A phenylalanine just ahead of a glycine-rich tail was the landmark of this site on ThiS, a small bacterial sulfur carrier in thiamine biosynthesis. Beside it lay strands bearing valine and leucine, bordered by charged side chains. The binder was a nanobody, numbered here sequentially along its chain, as is the target.

The target sequence: MKDRRTYMVKINGEEKEIAGKNLLEYLKEAGFEPERVVVERNLDIIPKDGLGNTIIQDEDVIEVLRFVGGG

The starting nanobody: QVQLVESGGGSVQAGGSLRLSCAASGSIFRIKLMGWFRQAPGKEREGVAALVTSSGDTYYANSVKGRFTVSLDNAKNTVYLQMNSLKPEDTALYYCAARAFLTGDLSEPKSYEYWGQGTQVTVSA

This is the structural model for those sequences.
Amino acid sequence: MKDRRTYMVKINGEEKEIAGKNLLEYLKEAGFEPERVVVERNLDIIPKDGLGNTIIQDEDVIEVLRFVGGG
Amino acid sequence: QVQLVESGGGSVQAGGSLRLSCAASGSIFRIKLMGWFRQAPGKEREGVAALVTSSGDTYYANSVKGRFTVSLDNAKNTVYLQMNSLKPEDTALYYCAARAFLTGDLSEPKSYEYWGQGTQVTVSA
Repeated sequence: MKDRRTYMVKINGEEKEIAGKNLLEYLKEAGFEPERVVVERNLDIIPKDGLGNTIIQDEDVIEVLRFVGGG
Repeated sequence: QVQLVESGGGSVQAGGSLRLSCAASGSIFRIKLMGWFRQAPGKEREGVAALVTSSGDTYYANSVKGRFTVSLDNAKNTVYLQMNSLKPEDTALYYCAARAFLTGDLSEPKSYEYWGQGTQVTVSA
């Protein structure tokens, strides 16, 4: 009975069916280096030490921004 | 408006240490990220380190990781860059920068709204 938008999460503007996943584990699966990113979830920055305690929720809008630096 | 003033630059022999300071003033309550950039002669400005003001989380370029430490003194609204084990290739003009919005790459200079005038660091062999 739920529509596609109810189960959709946006990560860097792309829709993903990842509600219920642990945010830290998702970042590792997706190929991000958690120590090198800033994560903004629904306009709030999630501290690095809070990533493992964050469960991605339906309708979340998440921005993952890398720091590359040097070179 | 935000004003950034760097200090602490100077000359040091390889293996030495320096501590840079960046005092922030003005409308600083909206600043989410503060960073350090550097520009050596003939090179483009590059990201060195950054700090998220709300969490204290830090980020470093691979070339300085383990040698440089960025930190924030909230009471003084001052960001520091502790530079240890300095090498001649660290010679550059160092800039403090700040941004209120988290868009684009965190190490991309054009994504930063506010800049200091820079402080020179020279590391001799």

All structures and binding effects were computed, not measured, and may be mistaken.

In the starting model, the nanobody's CDR2 lay across the target's Val38, Ile45, Pro47 and Lys48, and its CDR3 ran along target residues Leu65 to Gly69. Both loops touched the landmark, Phe67, while Lys32 in CDR1 paired with the target's Glu40. Each mutant was made from the baseline, meaning the best design so far, and compared with it.

The bottom line on S54T+Y59A was far poorer predicted binding, with no reliable pose. The nanobody's Tyr59, in CDR2, had packed against the target's Arg36, Val37, Val38, Lys48 and Phe67 and hydrogen-bonded to the Val37 backbone, whereas its Ser54 only grazed target Ile45. Alanine has neither ring nor hydroxyl, making it the likelier culprit, though the pair was not separated.

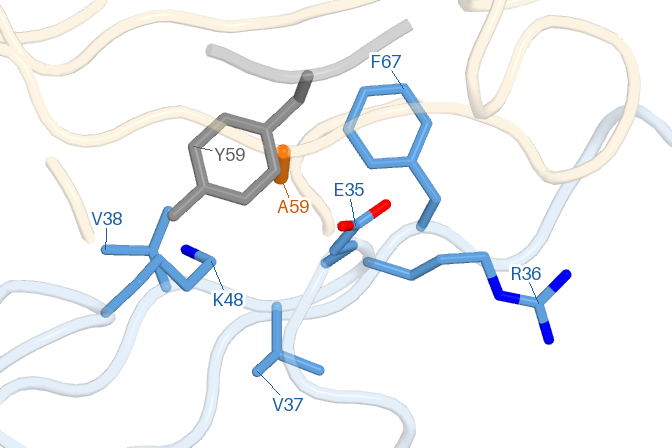
Y59A beside target Arg36, Val37, Val38, Lys48 and Phe67, with the old side chain gray, the new one orange and target residues blue. Only one of the repeated predictions is pictured each time, with dashes for its possible hydrogen bonds; the text follows the consensus of the predictions, so the two can differ.

With S54Y+D57Q+L102Y+T103M, interaction with the target was predicted to be strongly disfavoured, and no dependable complex emerged. The binder's Asp57 had hydrogen-bonded to the backbone of target Lys48, and its Leu102 had rested on Ile45. Binder positions 54 and 103 had been peripheral. Every replacement was larger, so crowding was plausible, but no single mutation could be blamed.

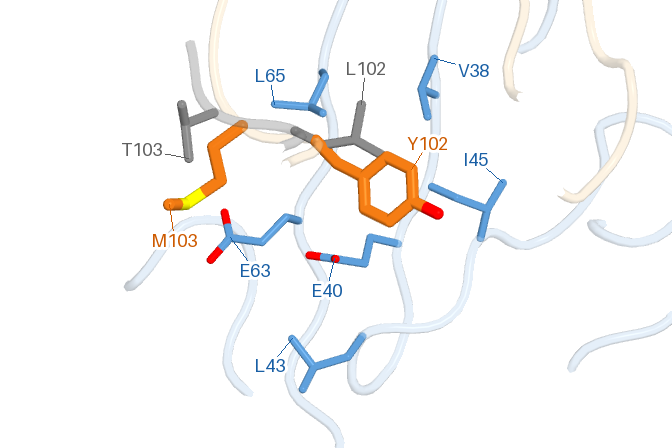
L102Y+T103M near target Val38, Glu40, Leu43, Ile45, Glu63 and Leu65.

For Y59N+L106A, the prediction was weakened binding relative to the baseline. The binder's Asn59 kept only the contact with target Phe67. In CDR3, Ala106 preserved the backbone hydrogen bond to target Arg66 but no longer packed against Val38 or Arg66. The nanobody shifted, gaining contacts elsewhere while its framework let go of target Gly70. Those gains apparently could not replace the surface covered by the larger side chains.

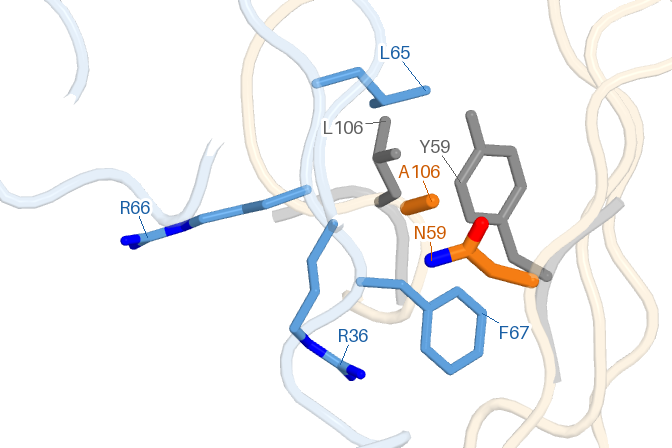
Y59N+L106A near target Arg36, Leu65, Arg66 and Phe67, with the old binder laid onto the new pose.

The Y59L+L102R+D105N+S107R mutant was predicted to be a much weaker binder than the baseline, and its placement was uncertain. Leucine could not reproduce the hydrogen bond of the binder's Tyr59. In CDR3, the mutations removed the marginal Asp105 charge, put one arginine where leucine had met target Ile45, and put another where serine had bonded to the backbone of target Val68 and Gly69. Extra positive charge near the target's Arg66 may have contributed.

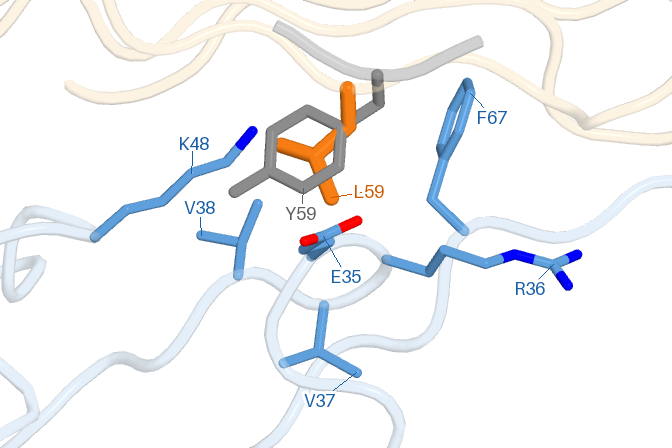
Y59L beside target Glu35, Arg36, Val37, Val38, Lys48 and Phe67.

D57Q+L102D+T103S+G104F came down to much poorer predicted binding, without a trustworthy pose. The binder lost the aspartate next to target Lys48 and traded a hydrophobic partner for Ile45 for a carboxylate. Its Thr103 and Gly104 had only skimmed target Leu65, but replacing glycine can also restrict a loop's shape. Any of these might have mattered.

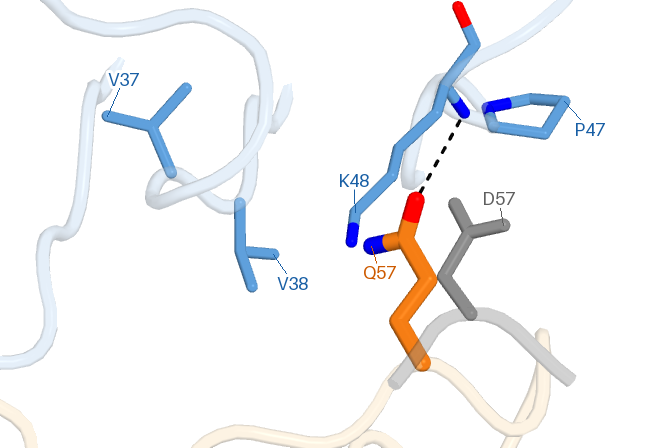
D57Q near target Val37, Val38, Pro47 and Lys48.

Under Y59I+T103Y, the modelled interaction was heavily disfavoured, and the binder found no settled position. Isoleucine at binder position 59 was hydrophobic but lacked tyrosine's flat ring and its reach to the target's Val37 backbone. That seemed the likelier cause, although the new tyrosine also added bulk near target Leu65.

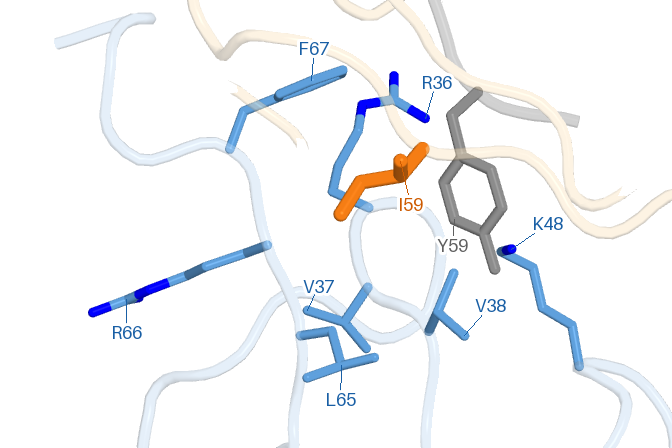
Y59I among target Arg36, Val37, Val38, Lys48 and Phe67.

The call on S55T+D105E was improved predicted binding, and this mutant became the baseline. The binder's Thr55 packed on target Pro47, as serine had. Its Glu105 rested against target Val68, which the shorter aspartate had hardly reached, while framework contacts with target Gly69 and Gly70 disappeared. Glutamate's extra reach offered a reasonable explanation, but threonine could have shared the credit.

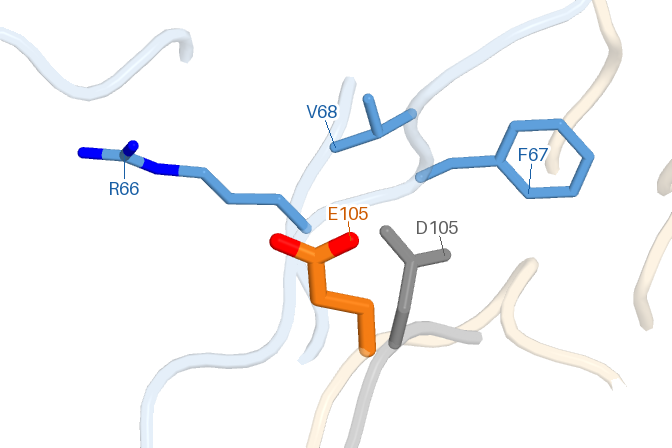
D105E beside target Arg66, Phe67 and Val68.

The T55I mutant was expected to bind more weakly than the new baseline. Isoleucine in this CDR2 position kept the contact with target Pro47 and added Ile45, so the contacts did not explain the loss. Perhaps this spot suited a small hydroxyl-bearing residue such as serine or threonine. Touching more of the target was no guarantee of improvement.

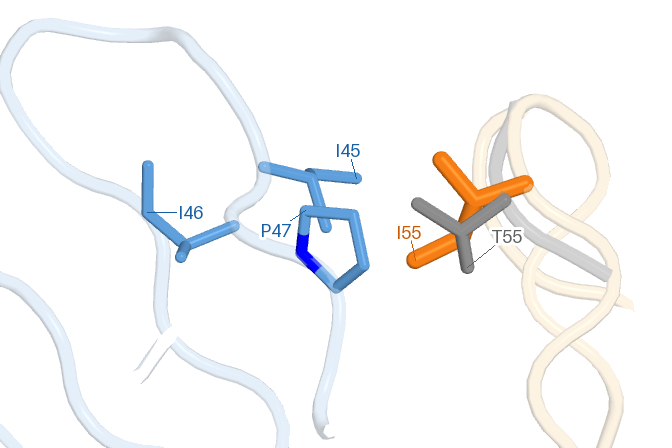
T55I beside target Ile45, Ile46 and Pro47.

For G104E+S107V, the bottom line was far poorer predicted binding. The binder's Glu104 gained a backbone hydrogen bond to target Arg66. Its Val107 still packed on Phe67 but lost serine's hydrogen bond to the target's Val68 backbone, and the framework's Asn62 lost its bond to target Arg36. Valine probably left a backbone group without a polar partner, though losing glycine may also have strained CDR3.

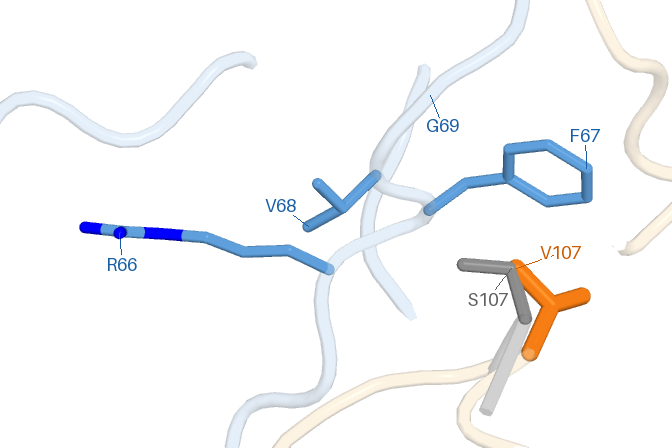
S107V near target Arg66, Phe67, Val68 and Gly69.

With S54N+Y59F+L102M+G104I, interaction was computed to be sharply disfavoured, leaving no credible pose. Phenylalanine retained the ring of the binder's Tyr59 but lacked the hydroxyl for bonding to target Val37. The binder's Leu102, by then packed against target Glu40, Ile45 and Leu65, changed too, as did the peripheral Ser54 and Gly104. This mutant therefore could not establish the hydroxyl's own worth.

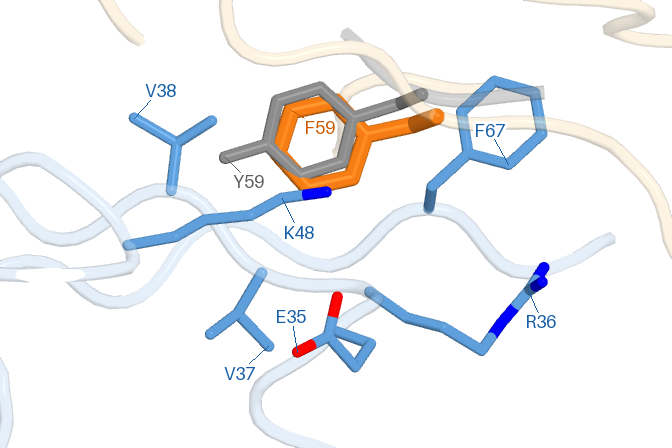
Y59F beside target Glu35, Arg36, Val37, Val38, Lys48 and Phe67.

The prediction for A50S+S54G+T58A+L106I was greatly weakened binding, and the complex could not be placed reliably. The binder's Ala50 and Leu106 had both packed on target Phe67, so a new hydroxyl at one and altered branching at the other may have disturbed that fit. Its Thr58 had bonded to target Lys48 through the backbone, which alanine could in principle preserve, while glycine at 54 may have loosened CDR2.

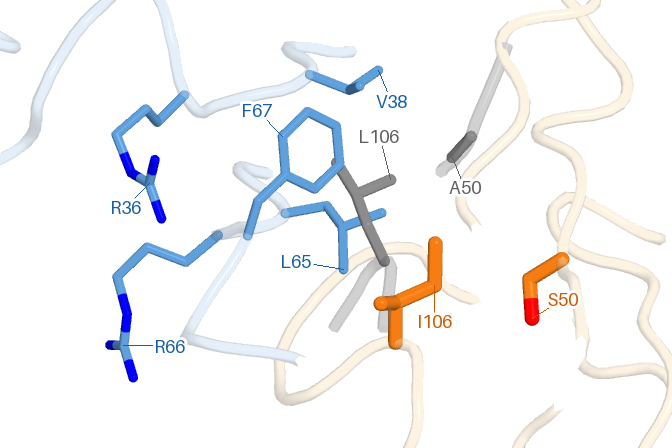
L106I+A50S near target Arg36, Val38, Leu65, Arg66 and Phe67.

The S107D mutant was predicted to be a stronger binder than the baseline, and replaced it. The baseline's Ser107 had packed on target Phe67 and hydrogen-bonded to the Val68 backbone. Aspartate kept both interactions, added packing on Val68 and bonded to the Gly69 backbone, while the binder's Glu105 settled against target Arg66. A carboxylate can accept hydrogen bonds from successive backbone amides, which plausibly explained the gain and fitted the earlier result with valine.

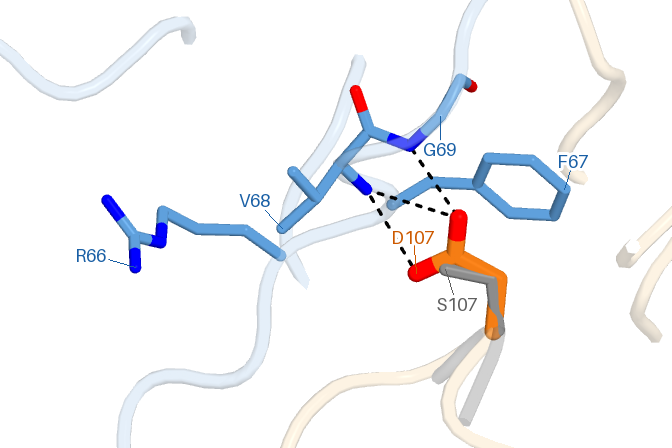
S107D beside target Arg66, Phe67, Val68 and Gly69.

K32R, in the end, left predicted binding about the same, and the baseline stood. Arginine in CDR1 retained lysine's salt bridge to target Glu40 and its packing on Ile45, and added a hydrogen bond to the target's Leu43 backbone. Either positive side chain appeared to serve, with no clear benefit from the extra bond.

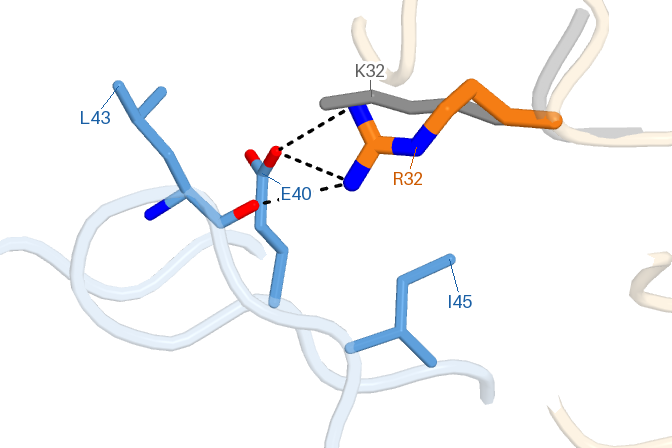
K32R beside target Glu40, Leu43 and Ile45.

Under F29Y+T103R, the modelled interaction was essentially unaffected, and neither mutation was retained at this stage. Binder position 29 made no lasting target contact with either ring, and position 103 only brushed target Leu65 before and after. Both probably lay too far outside the interface to matter much.

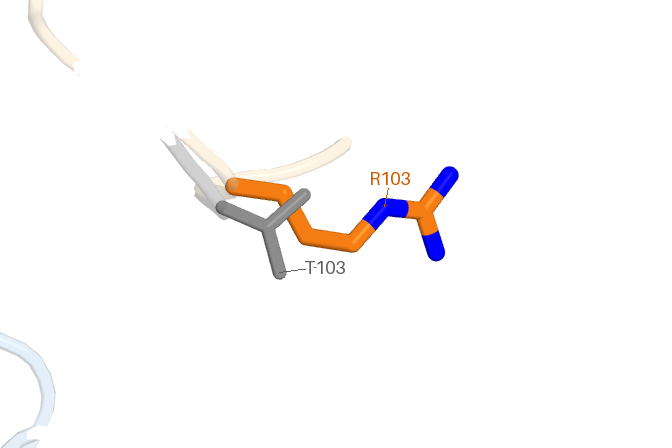
T103R, with no target residue close enough to be drawn.

The call on F29Y+K32R+L33I+F101I was improved predicted binding, and all four were carried into the baseline. The binder's Arg32 again reached the target's Leu43 backbone, and Ile33 lightly touched target Leu65, but Tyr29 and Ile101 made no steady contact. Packing between binder Ala50 and target Phe67, and between binder Leu106 and target Arg66, was lost. These contacts did not account for the gain. Since K32R alone had been neutral, the combination may have subtly reshaped the loops.

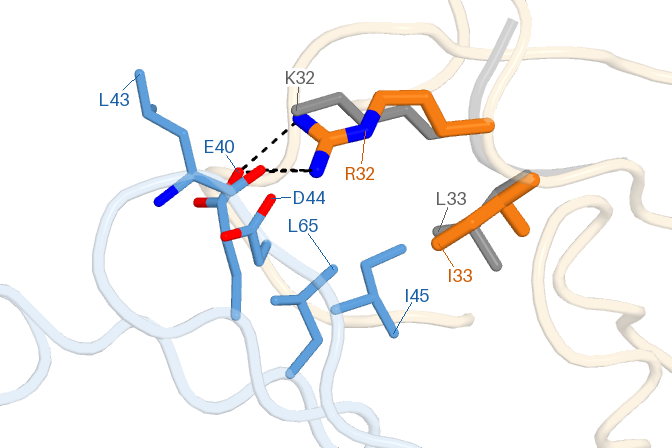
K32R+L33I near target Glu40, Leu43, Asp44, Ile45 and Leu65.

The T103R mutant was predicted to bind much like this baseline and was set aside. The binder's Thr103 had grazed target Glu63, but arginine formed no lasting contact despite its complementary charge. A nearby opposite charge was evidently not enough to make a salt bridge.

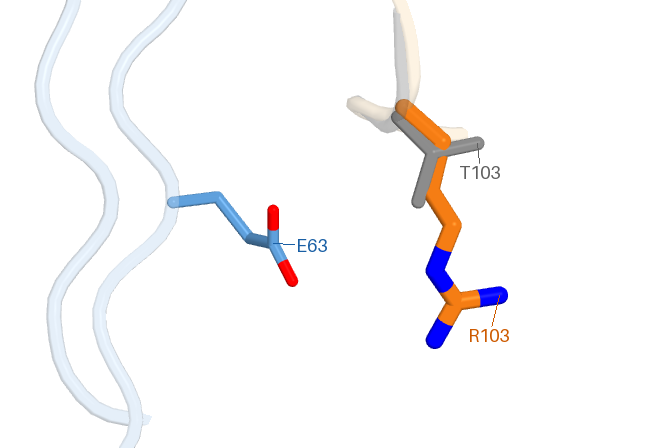
T103R near target Glu63.

The bottom line on S54R+D57S+G104R+D107W was far poorer predicted binding, with no convincing pose. The binder gave up the aspartates that had bonded to the target backbone at Lys48 and at Val68 and Gly69, and gained arginines at marginal positions. The bulk of tryptophan and a more positive binder facing the target's Lys48 and Arg66 were both plausible, unseparated causes.

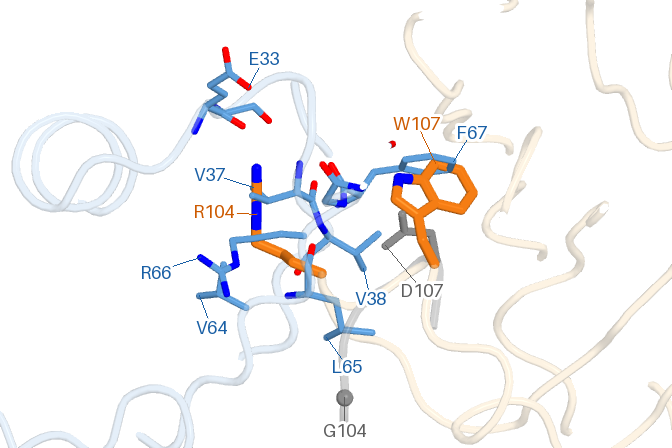
D107W+G104R laid onto the earlier design's pose, near target Val38, Leu65, Arg66, Phe67, Val68 and Gly69.

With Y59K, interaction was predicted to be strongly disfavoured, and no reliable pose remained. The binder's Tyr59 had covered target Glu35 through Val38, Lys48 and Phe67. Lysine removed the ring and hydroxyl and would have brought positive charge near target Arg36 and Lys48. Made alone, this mutation tied the loss directly to position 59.

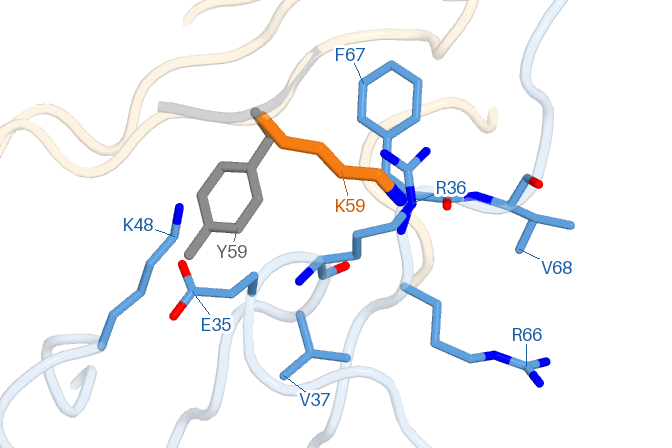
Y59K laid onto the earlier design's pose, near target Glu35, Arg36, Val37, Lys48 and Phe67.

The best design overall carried F29Y+K32R+L33I+S55T+F101I+D105E+S107D. It was predicted to bind far better than the start, through a confidently modelled interface in which its Glu105 also formed a salt bridge with target Arg66.

Its sequence: QVQLVESGGGSVQAGGSLRLSCAASGSIYRIRIMGWFRQAPGKEREGVAALVTSTGDTYYANSVKGRFTVSLDNAKNTVYLQMNSLKPEDTALYYCAARAILTGELDEPKSYEYWGQGTQVTVSA

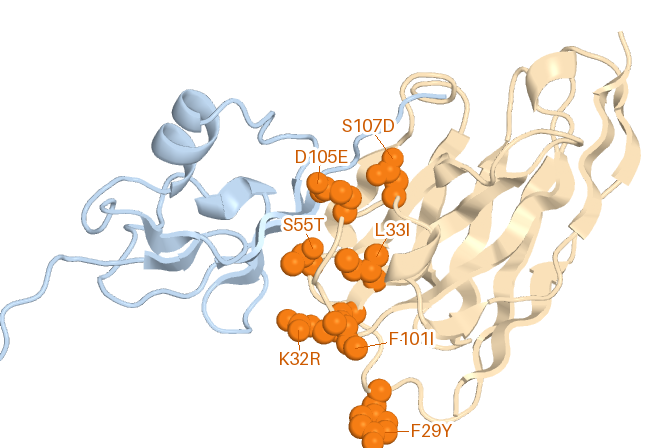
The final complex, with the target pale blue, the binder pale orange and side chains that differ from the start shown as orange spheres.

The predictions favoured a binder that covered the target's hydrophobic patch and gave its exposed backbone polar partners. At the centre they favoured tyrosine at binder position 59, spanning target Arg36 to Val38, Lys48 and Phe67. Leucines at binder positions 102 and 106 covered target Ile45, Val38, Leu65 and Phe67, although they were only ever changed alongside other residues. Around this core, the favoured design placed aspartate at 107 against the target's Val68 and Gly69 backbone, glutamate at 105 by Arg66, aspartate at 57 by Lys48, a positive residue at 32 for Glu40, and a small hydroxyl-bearing residue at 55 on Pro47.

The predictions argued against replacing the binder's Tyr59 or putting isoleucine at 55. Less directly, they discouraged bulky or hydrophobic residues at 107, added positive charge facing the target's basic residues, and changes to the binder's Ser54 or Gly104, which appeared only in combinations that fared badly.